# Mutations in a minibinder against a benzoquinol methylase

The target is 2-methoxy-6-polyprenyl-1,4-benzoquinol methylase, mitochondrial, from Bacillales.

Target sequence: MGKLFAKWYDFFMNPLEKTAFKALRKKLLSNATGSVLEIGSGTGVNFPFYIEAKSVTAIEPSQYMLKNSVSKIQQATVPIEVIQAGAEQLPFPDHSFDCVVATLVFCTILDRDKAMIEIKRVCKPDGQILLFEHVRMDNRFLSHLQDFFTPIWKKICDGCCLNRETLKLLIDHNLKIINVEKHYQGLFLLIEARNVPENK

Starting binder sequence: SKLREEYKALLKEMKAFISAFKELVKIANEMVPDEEFKKMLKELYKEYKKEFKKMKKEMMEEVKEDEKEEKKKKKQ

A model of the two together, with the target as the first chain:
């Protein structure tokens, strides 16, 4: 069961990462500077794209995914350390990082408010927050095409975070939105924000 | 074998996905003006065909090895 799902996942994701996502990850992560925290590193797909960062600390709750990221560390040109942790309780002091990165991970976080509180806590004042999110596609086009897709593709699209909810989350937690780029008919967003620490 | 039947079903799902994706590319080519999006979908379709061929080869090798091990166990 787990072996069949892993094969389907690799079949679905490998072409996406090779074509659609590579350019977006390069564009977003080339802006990451200083001490960087990456939330939900998975198999380490971002690691080769960090160029300007002094160092990257990545967290990943899955031991399996974390172990599978080691080869990507070898492809990186900056120092990378991976730690097993969840986003709702980050094992770092206040104001530890110049930049926090999260790519295609917020829809998998159970308590996004808790995670945002922790992100703001460990991110320095006026620190950089870089997000790559997939959002619900334009329903007009998707409704015609969903009838032709397999149940797995449909589940992935249904599990996407809506772009309104992600931006609302950032605004509700008092993050300063600097830039929002829409890509591929608005299916994916690149978001740059700045941390404004809680006064209390 | 059980593995052969499981992988046959999975490969059938992958083929169905690729066929549906081909129709997606066709529809997008007719209805969507965004050249970046259309180009990405065409390239993605090519990559799905490549990934299918690669995985089919790997999965069939696994089936052959599994069936060899089953035959050895029956003789013992």
């Amino acid at each position: 069961m787990g072996k069949l799902f892993a094969k389907w996942y690799d079949f679905f994701m490998n072409p996406l990462e090779k074509t659609a996502f590579k350019a977006l990850r390069k564009k977003l992560l080339s802006n990451a500077t200083g001490s960087v925290l990456e939330i939900g590193s998975g198999t380490g797909v971002n690691f080769p794209f960090y160029i300007e960062a002094k160092s990257v600390t990545a967290i990943e709750p899955s031991q399996y995914m974390l172990k599978n990221s080691v080869s990507k560390i070898q492809q990186a040109t900056v120092p990378i350390e991976v730690i097993q942790a969840g986003a709702e309780q980050l094992p770092f002091p206040d104001h530890s990082f110049d930049c926090v990165v999260a790519t295609l991970v917020f829809c998998t976080i159970l308590d996004r408010d808790k995670a945002m509180i922790e992100i703001k806590r460990v991110c320095k004042p006026d620190g950089q927050i870089l997000l790559f999110e997939h959002v619900r596609m334009d329903n007009r086009f998707l409704s015609h095409l969903q009838d032709f897709f397999t149940p797995i593709w449909k589940k992935i699209c249904d599990g996407c975070c809506l772009n309104r909810e992600t931006l609302k989350l950032l605004i509700d937690h008092n993050l300063k939105i600097i830039n929002v780029e829409k890509h591929y008919q608005g299916l994916f967003l690149l978001i740059e924000a700045r941390n404004v620490p809680e006064n209390k | 074998s059980k593995l052969r039947e499981e992988y046959k079903a999975l490969l059938k799902e992958m083929k169905a996905f690729i066929s549906a994706f081909k129709e997606l590319v066709k529809i997008a080519n007719e209805m969507v003006p965004d050249e970046e999006f259309k180009k990405m979908l065409k390239e993605l379709y090519k990559e799905y065909k490549k990934e299918f061929k690669k995985m089919k080869k790997e999965m069939m090798e696994e089936v052959k090895e599994d069936e060899k091990e089953e035959k050895k166990k029956k003789k013992q």

All structures and changes in binding described here are computed predictions, with no laboratory measurement behind them.

## The surface around target W8, F11 and P15

The first candidate, M14F+F52Y+M55Q, leaves predicted affinity about the same. On the binder's first helix, F14 lies against target W8 and F11, as methionine does. On the second helix, position 52 only grazes target F11 with either ring, and Q55 trades packing against target K7 and F11 for a hydrogen bond to the K7 backbone. The starting design remains the parent sequence, the best so far and the basis of the next candidate.

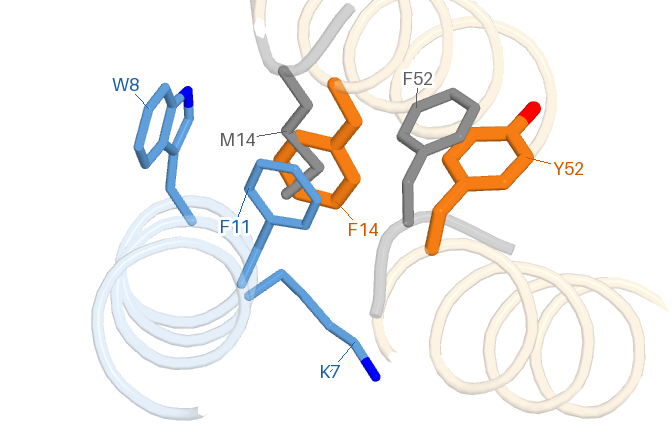
M14F and F52Y near target K7, W8 and F11, with old side chains in gray, new ones in orange and target residues in blue. Each close-up shows one of several predicted models, with close polar atoms joined by dashes; the text goes by what most predictions agree on, which may be fewer bonds.

M14F+F37L+E51H gives higher predicted affinity. Binder F14 now reaches target F12 as well as W8 and F11, while the smaller L37 keeps target Y184 and lets go of Q185. On the second helix, H51 retains the glutamate's packing against target F11, N14 and P15, but exchanges a hydrogen bond to N14 for bonds to the side chain and backbone of target D10. Histidine plausibly suits this acidic neighbor better than a negative glutamate does, although the gain cannot be assigned to one mutation. All three enter the parent sequence.

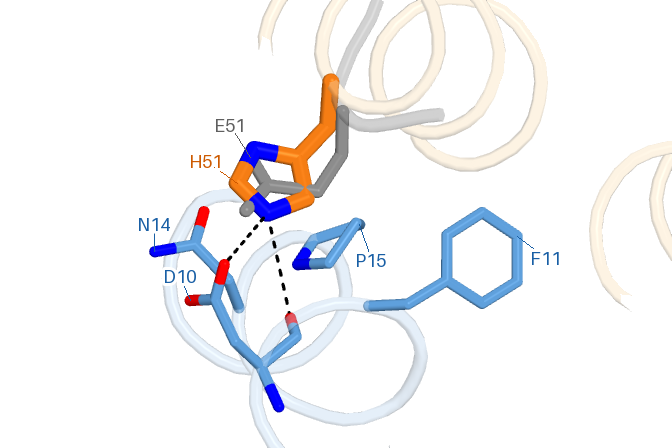
E51H beside target D10, F11, N14 and P15.

With E6L+F14M+H51E, predicted affinity is lower. Binder position 6 touches target L4 with either side chain. The two reversions give up the contact from position 14 to target F12 and the hydrogen bonds from position 51 to target D10, which may account for the decline. The parent sequence is kept.

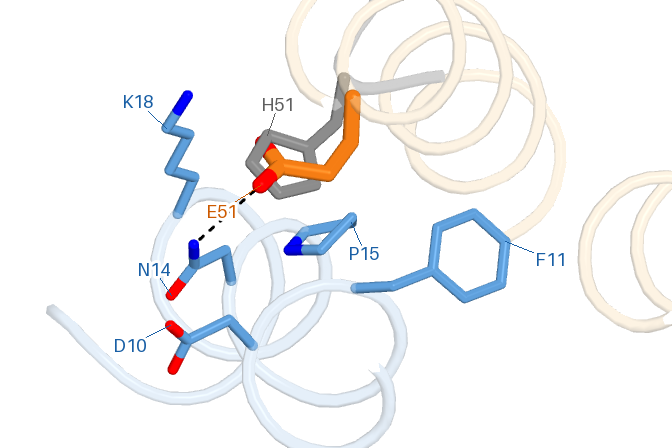
H51E with target D10, F11, N14, P15 and K18.

Predicted affinity is far lower for E36Y+L44F+Y48I. The binder cannot be placed reliably on the target, so the new contacts are unknown. In the parent sequence, E36 hydrogen-bonds to target H183 and the Y184 backbone, L44 rests on target P15 and L16, and Y48 covers target F11, F12 and P15 while bonding to the F12 backbone. Isoleucine cannot supply that last bond, and disturbing three sites along the second helix probably compounds the loss. None of the mutations is retained.

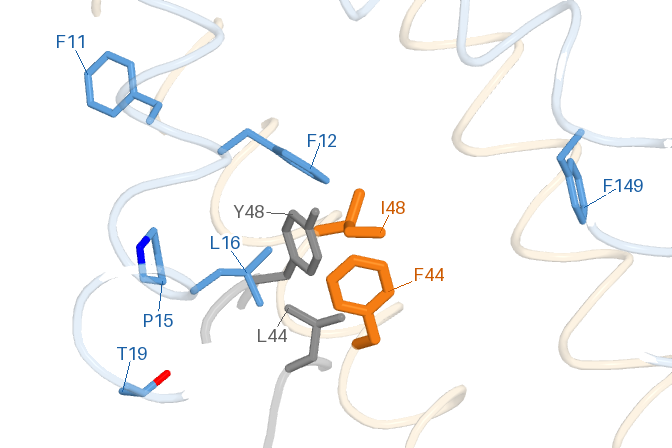
Y48I and L44F near target F11, F12, P15 and L16.

## Target F148 and the W8 to P15 stretch

A20E alone yields higher predicted affinity and joins the parent sequence. This first-helix position contacts target F148 before and after, and elsewhere binder L10 gains a contact with target L4. The longer side chain may offer the F148 ring more surface, but the glutamate forms no salt bridge or hydrogen bond with the target, and the contacts do not clearly explain the gain.

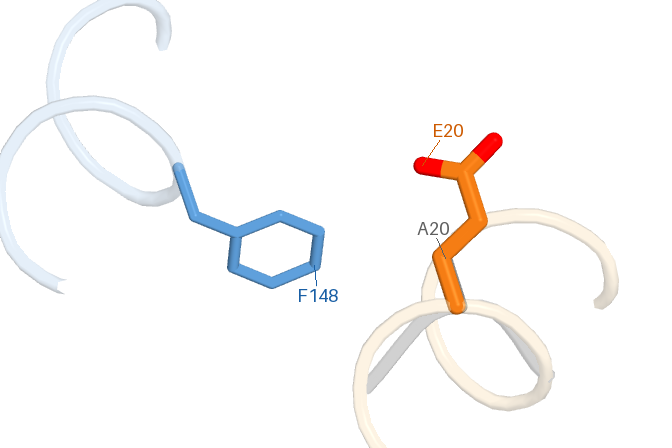
A20E next to target F148.

For I18Y+A28W+M55K, predicted affinity is much lower. Binder Y18 loses steady contact with target F11, and the bulky W28 meets target H144 and L145 where alanine touches F141. Binder K55 gives up the methionine's packing against target K7, D10 and F11. Crowding at position 28 and repulsion between K55 and target K7 are both possible causes, and the candidate is dropped.

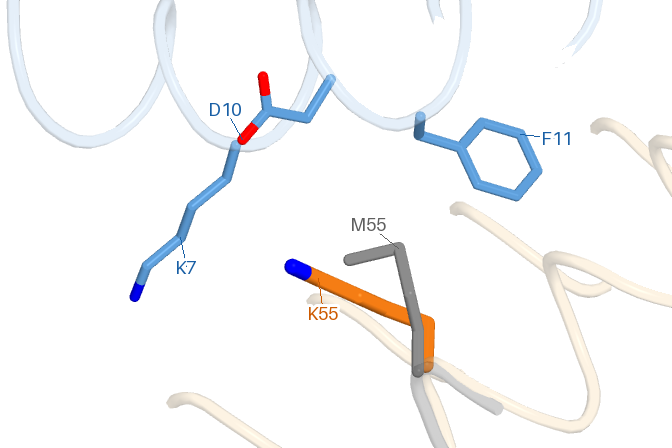
M55K near target K7, D10 and F11.

F14M+L24I+H51E also has far lower predicted affinity. On the first helix, I24 adds target F141 to the leucine's contact with F148. However, M14 no longer reaches target F12, and E51 bonds to target N14 instead of D10. These losses repeat those of the earlier double reversion, making them the likelier cause. The parent sequence stands.

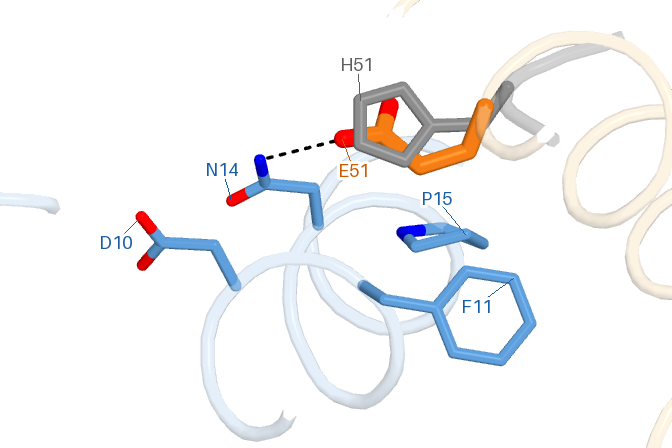
H51E among target D10, F11, N14 and P15.

On its own, F14M lowers predicted affinity. Methionine keeps target W8 and F11 but loses F12, and the hydrogen bond from binder E13 to target W8 disappears. This isolates a benefit of F14, probably because a broad, rigid ring fills the target's aromatic cluster better than a flexible chain. The reading also fits the first candidate, where F14 does not reach F12 and no net gain appears. F14 stays.

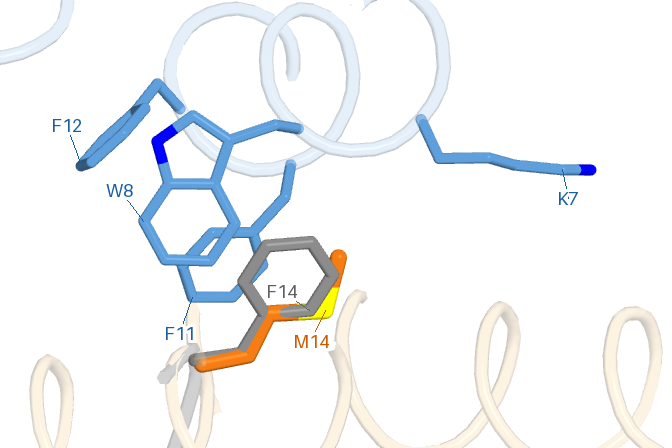
F14M facing target K7, W8, F11 and F12.

Combining F14M+H51E+M55Q makes predicted affinity far lower. Binder M14 touches only target F11, E51 lacks the bonds to target D10, and Q55 merely brushes target K7, D10 and F11. Farther away, binder E36 loses its hydrogen bond to target H183. The drop exceeds that of F14M alone, suggesting an added cost from position 51, position 55 or both. The parent sequence is unchanged.

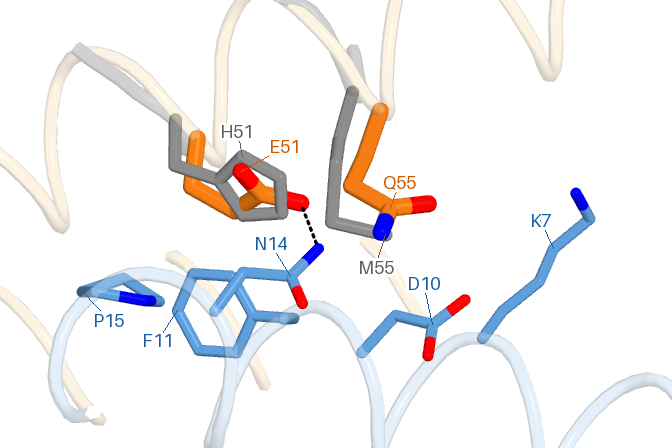
H51E and M55Q alongside target K7, D10, F11, N14 and P15.

Predicted affinity is lower with F21I+Y48L+H51S. Binder I21 preserves the contacts with target F148 and F149. L48 still covers target F11, F12 and P15, but has no hydroxyl to bond to the F12 backbone. The short S51 bonds to the backbone of target F11 and forfeits the histidine's packing and its bonds to target D10. The lost hydrogen bonds may matter, though all three side chains also shrink. The candidate is set aside.

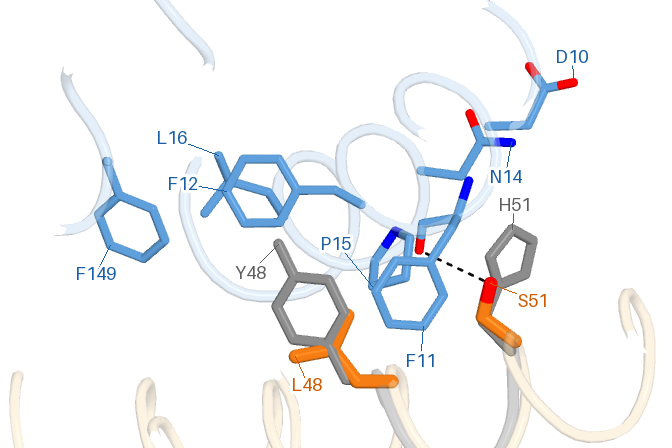
Y48L and H51S near target D10, F11, F12, N14 and P15.

## Target F141 and the surroundings of F11

A28S+L41F+F52H results in much lower predicted affinity. Binder S28 keeps only a marginal contact with target F141, while positions 41 and 52 still meet target L145 and F11, respectively. Binder E36 loses its hydrogen bonds to target H183 and the Y184 backbone. Extra bulk at 41 or added polarity at 28 and 52 may shift how the helices sit, but these effects cannot be separated. Nothing is carried forward.

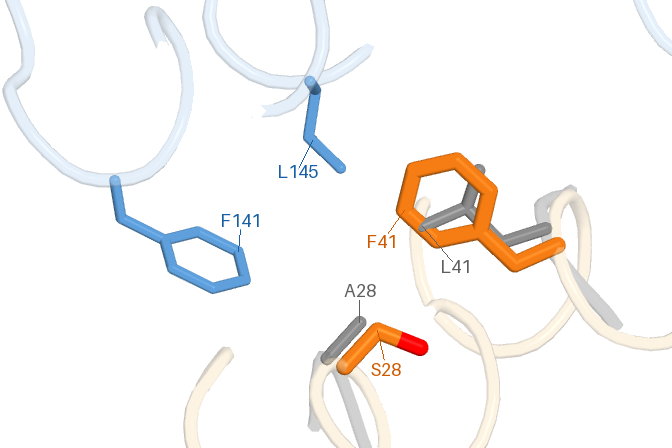
L41F and A28S beside target F141 and L145.

With L24I+I27T+M55Q, predicted affinity is higher. Binder I24 spans target F141 and F148, where leucine touches only F148. T27 maintains the contact with target F141, and binder L41 gains one. Q55 stays against target F11 and hydrogen-bonds to the K7 backbone. Fuller coverage of F141 and the new bond are plausible contributors, but L24I and M55Q both occur in earlier candidates that bring no gain, so neither earns individual credit. All three mutations pass into the parent sequence.

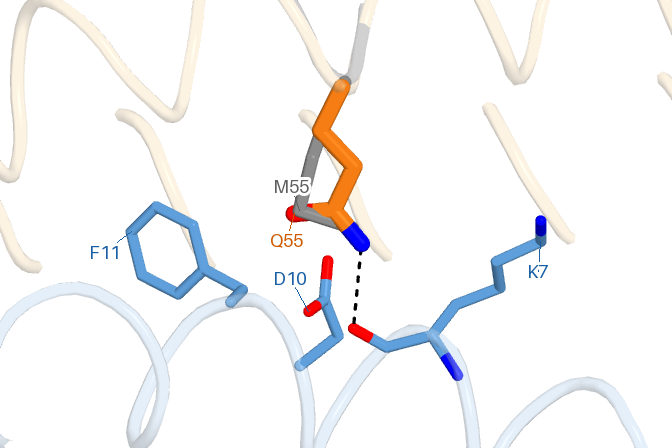
M55Q with target K7, D10 and F11.

F14M+P33E+F52Y has lower predicted affinity than this new parent sequence. Binder M14 retains target F11 but loses W8 and F12. In the binder's loop, E33 gives up the proline's faint contact with target Q185, while Y52 meets target F11 as phenylalanine does. The earlier result for F14M alone suggests that it could explain the decline, though the other mutations may contribute. The candidate is not kept.

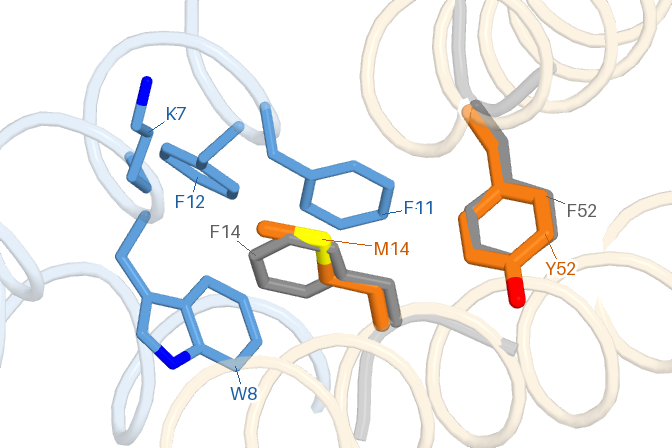
F14M and F52Y near target K7, W8, F11 and F12.

## Target H183, Y184 and the F11 to L16 stretch

The single mutation E36K lowers predicted affinity. Near the start of the binder's second helix, glutamate lies against target Y184 and hydrogen-bonds to its backbone and to target H183. Lysine makes neither bond and scarcely reaches Y184. The site appears to favor a hydrogen-bond acceptor, a role the charged lysine side chain cannot fill, and E36 is retained.

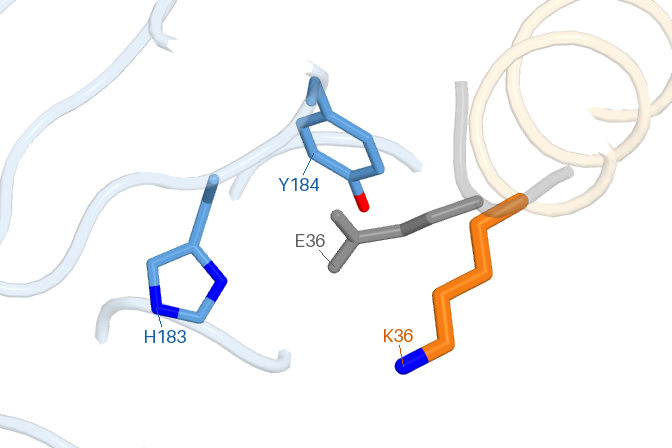
E36K beside target H183 and Y184.

Predicted affinity is essentially unchanged by I18Y. Isoleucine sits against target F11 and tyrosine only skims it, so this first-helix contact seems to contribute little. That points to A28W or M55K in the earlier large drop with I18Y+A28W+M55K, although the parent sequence differs between the two candidates. I18 remains.

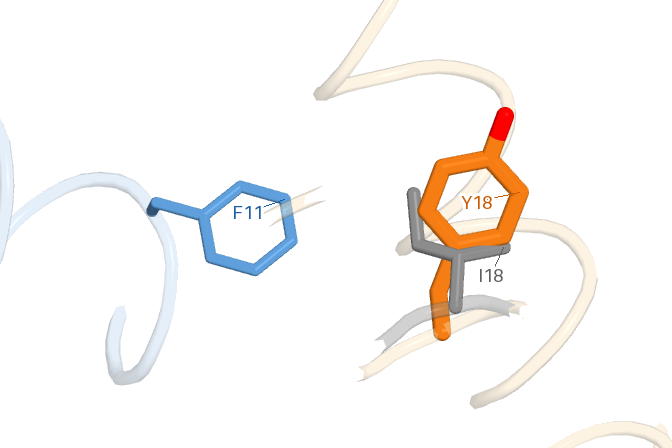
I18Y next to target F11.

For L44M, predicted affinity is lower. Leucine contacts both target P15 and L16 from the second helix, whereas methionine keeps only L16. Both side chains are hydrophobic and similar in size, so the branched shape of leucine probably fits this surface better. The parent sequence keeps L44.

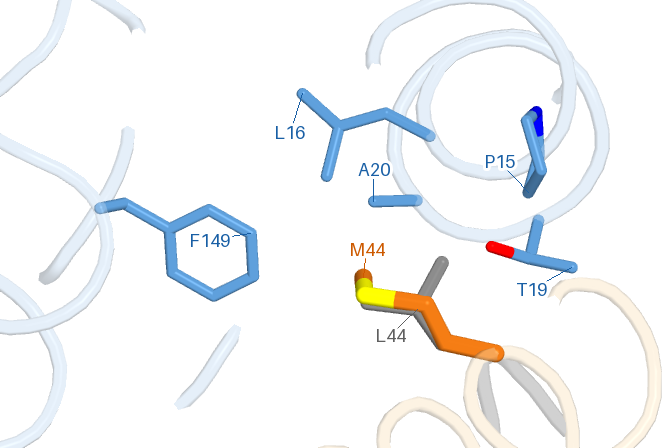
L44M among target P15, L16, T19, A20 and F149.

I18V makes no appreciable difference to predicted affinity. The shorter valine still rests on target F11, consistent with a position that tolerates different sizes. The mutation is not adopted.

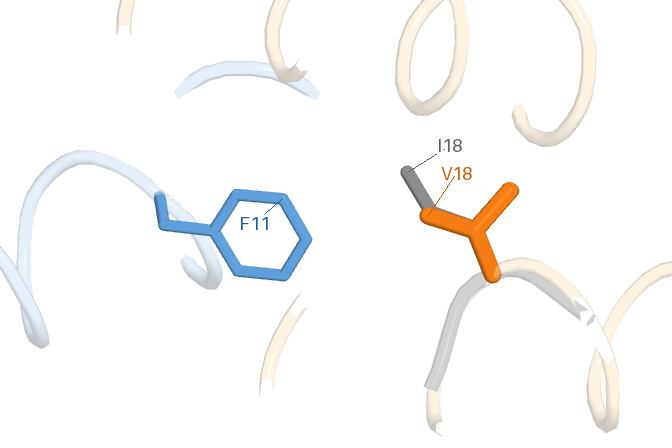
I18V next to target F11.

## The whole interface

The best design carries M14F+A20E+L24I+I27T+F37L+E51H+M55Q. Its predicted affinity is far higher than that of the starting design, and its interface is modelled with confidence.

Final binder sequence: SKLREEYKALLKEFKAFISEFKEIVKTANEMVPDEELKKMLKELYKEYKKHFKKQKKEMMEEVKEDEKEEKKKKKQ

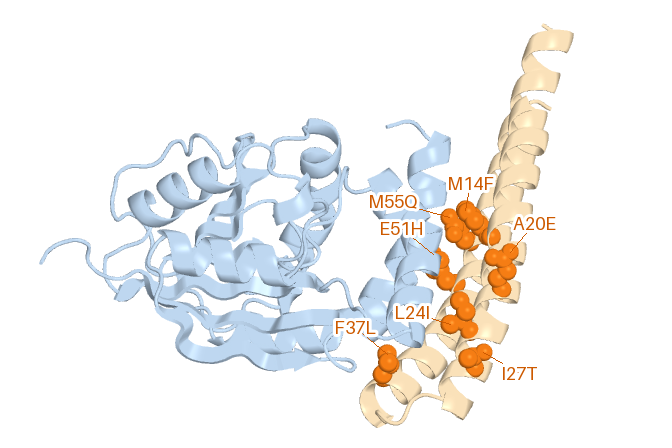
The final complex, with the target in pale blue, the binder in pale orange and side chains that differ from the start as orange spheres.

The predictions favor a binder that covers two aromatic patches on the target. At target W8, F11 and F12, phenylalanine is preferred to methionine at binder position 14, with binder F17, Y48 and F52 also lining the patch. Beside it, a branched leucine at 44 suits target P15 and L16. Target F141, F148 and F149 are covered by binder residues including F17, E20, F21, I24 and T27. Glutamate is favored over alanine at 20 for unclear reasons, while I24 and T27 are supported only as a group with Q55.

Around these patches, the predictions favor well-matched hydrogen-bonding side chains. The clearest case is glutamate at 36, facing target H183 and the Y184 backbone. Combined mutations also point to histidine at 51 for target D10, tyrosine at 48 for the target F12 backbone and, more tentatively, glutamine at 55 for the target K7 backbone. Binder position 18 accepts isoleucine, valine or tyrosine.

To preserve predicted affinity, the clearest things to avoid are methionine at 14 or 44 and lysine at 36. Replacing binder Y48 or H51, adding bulk at 28 or 41, placing serine at 28 or histidine at 52, and putting lysine at 55 also look unfavorable, although each is seen only alongside other mutations.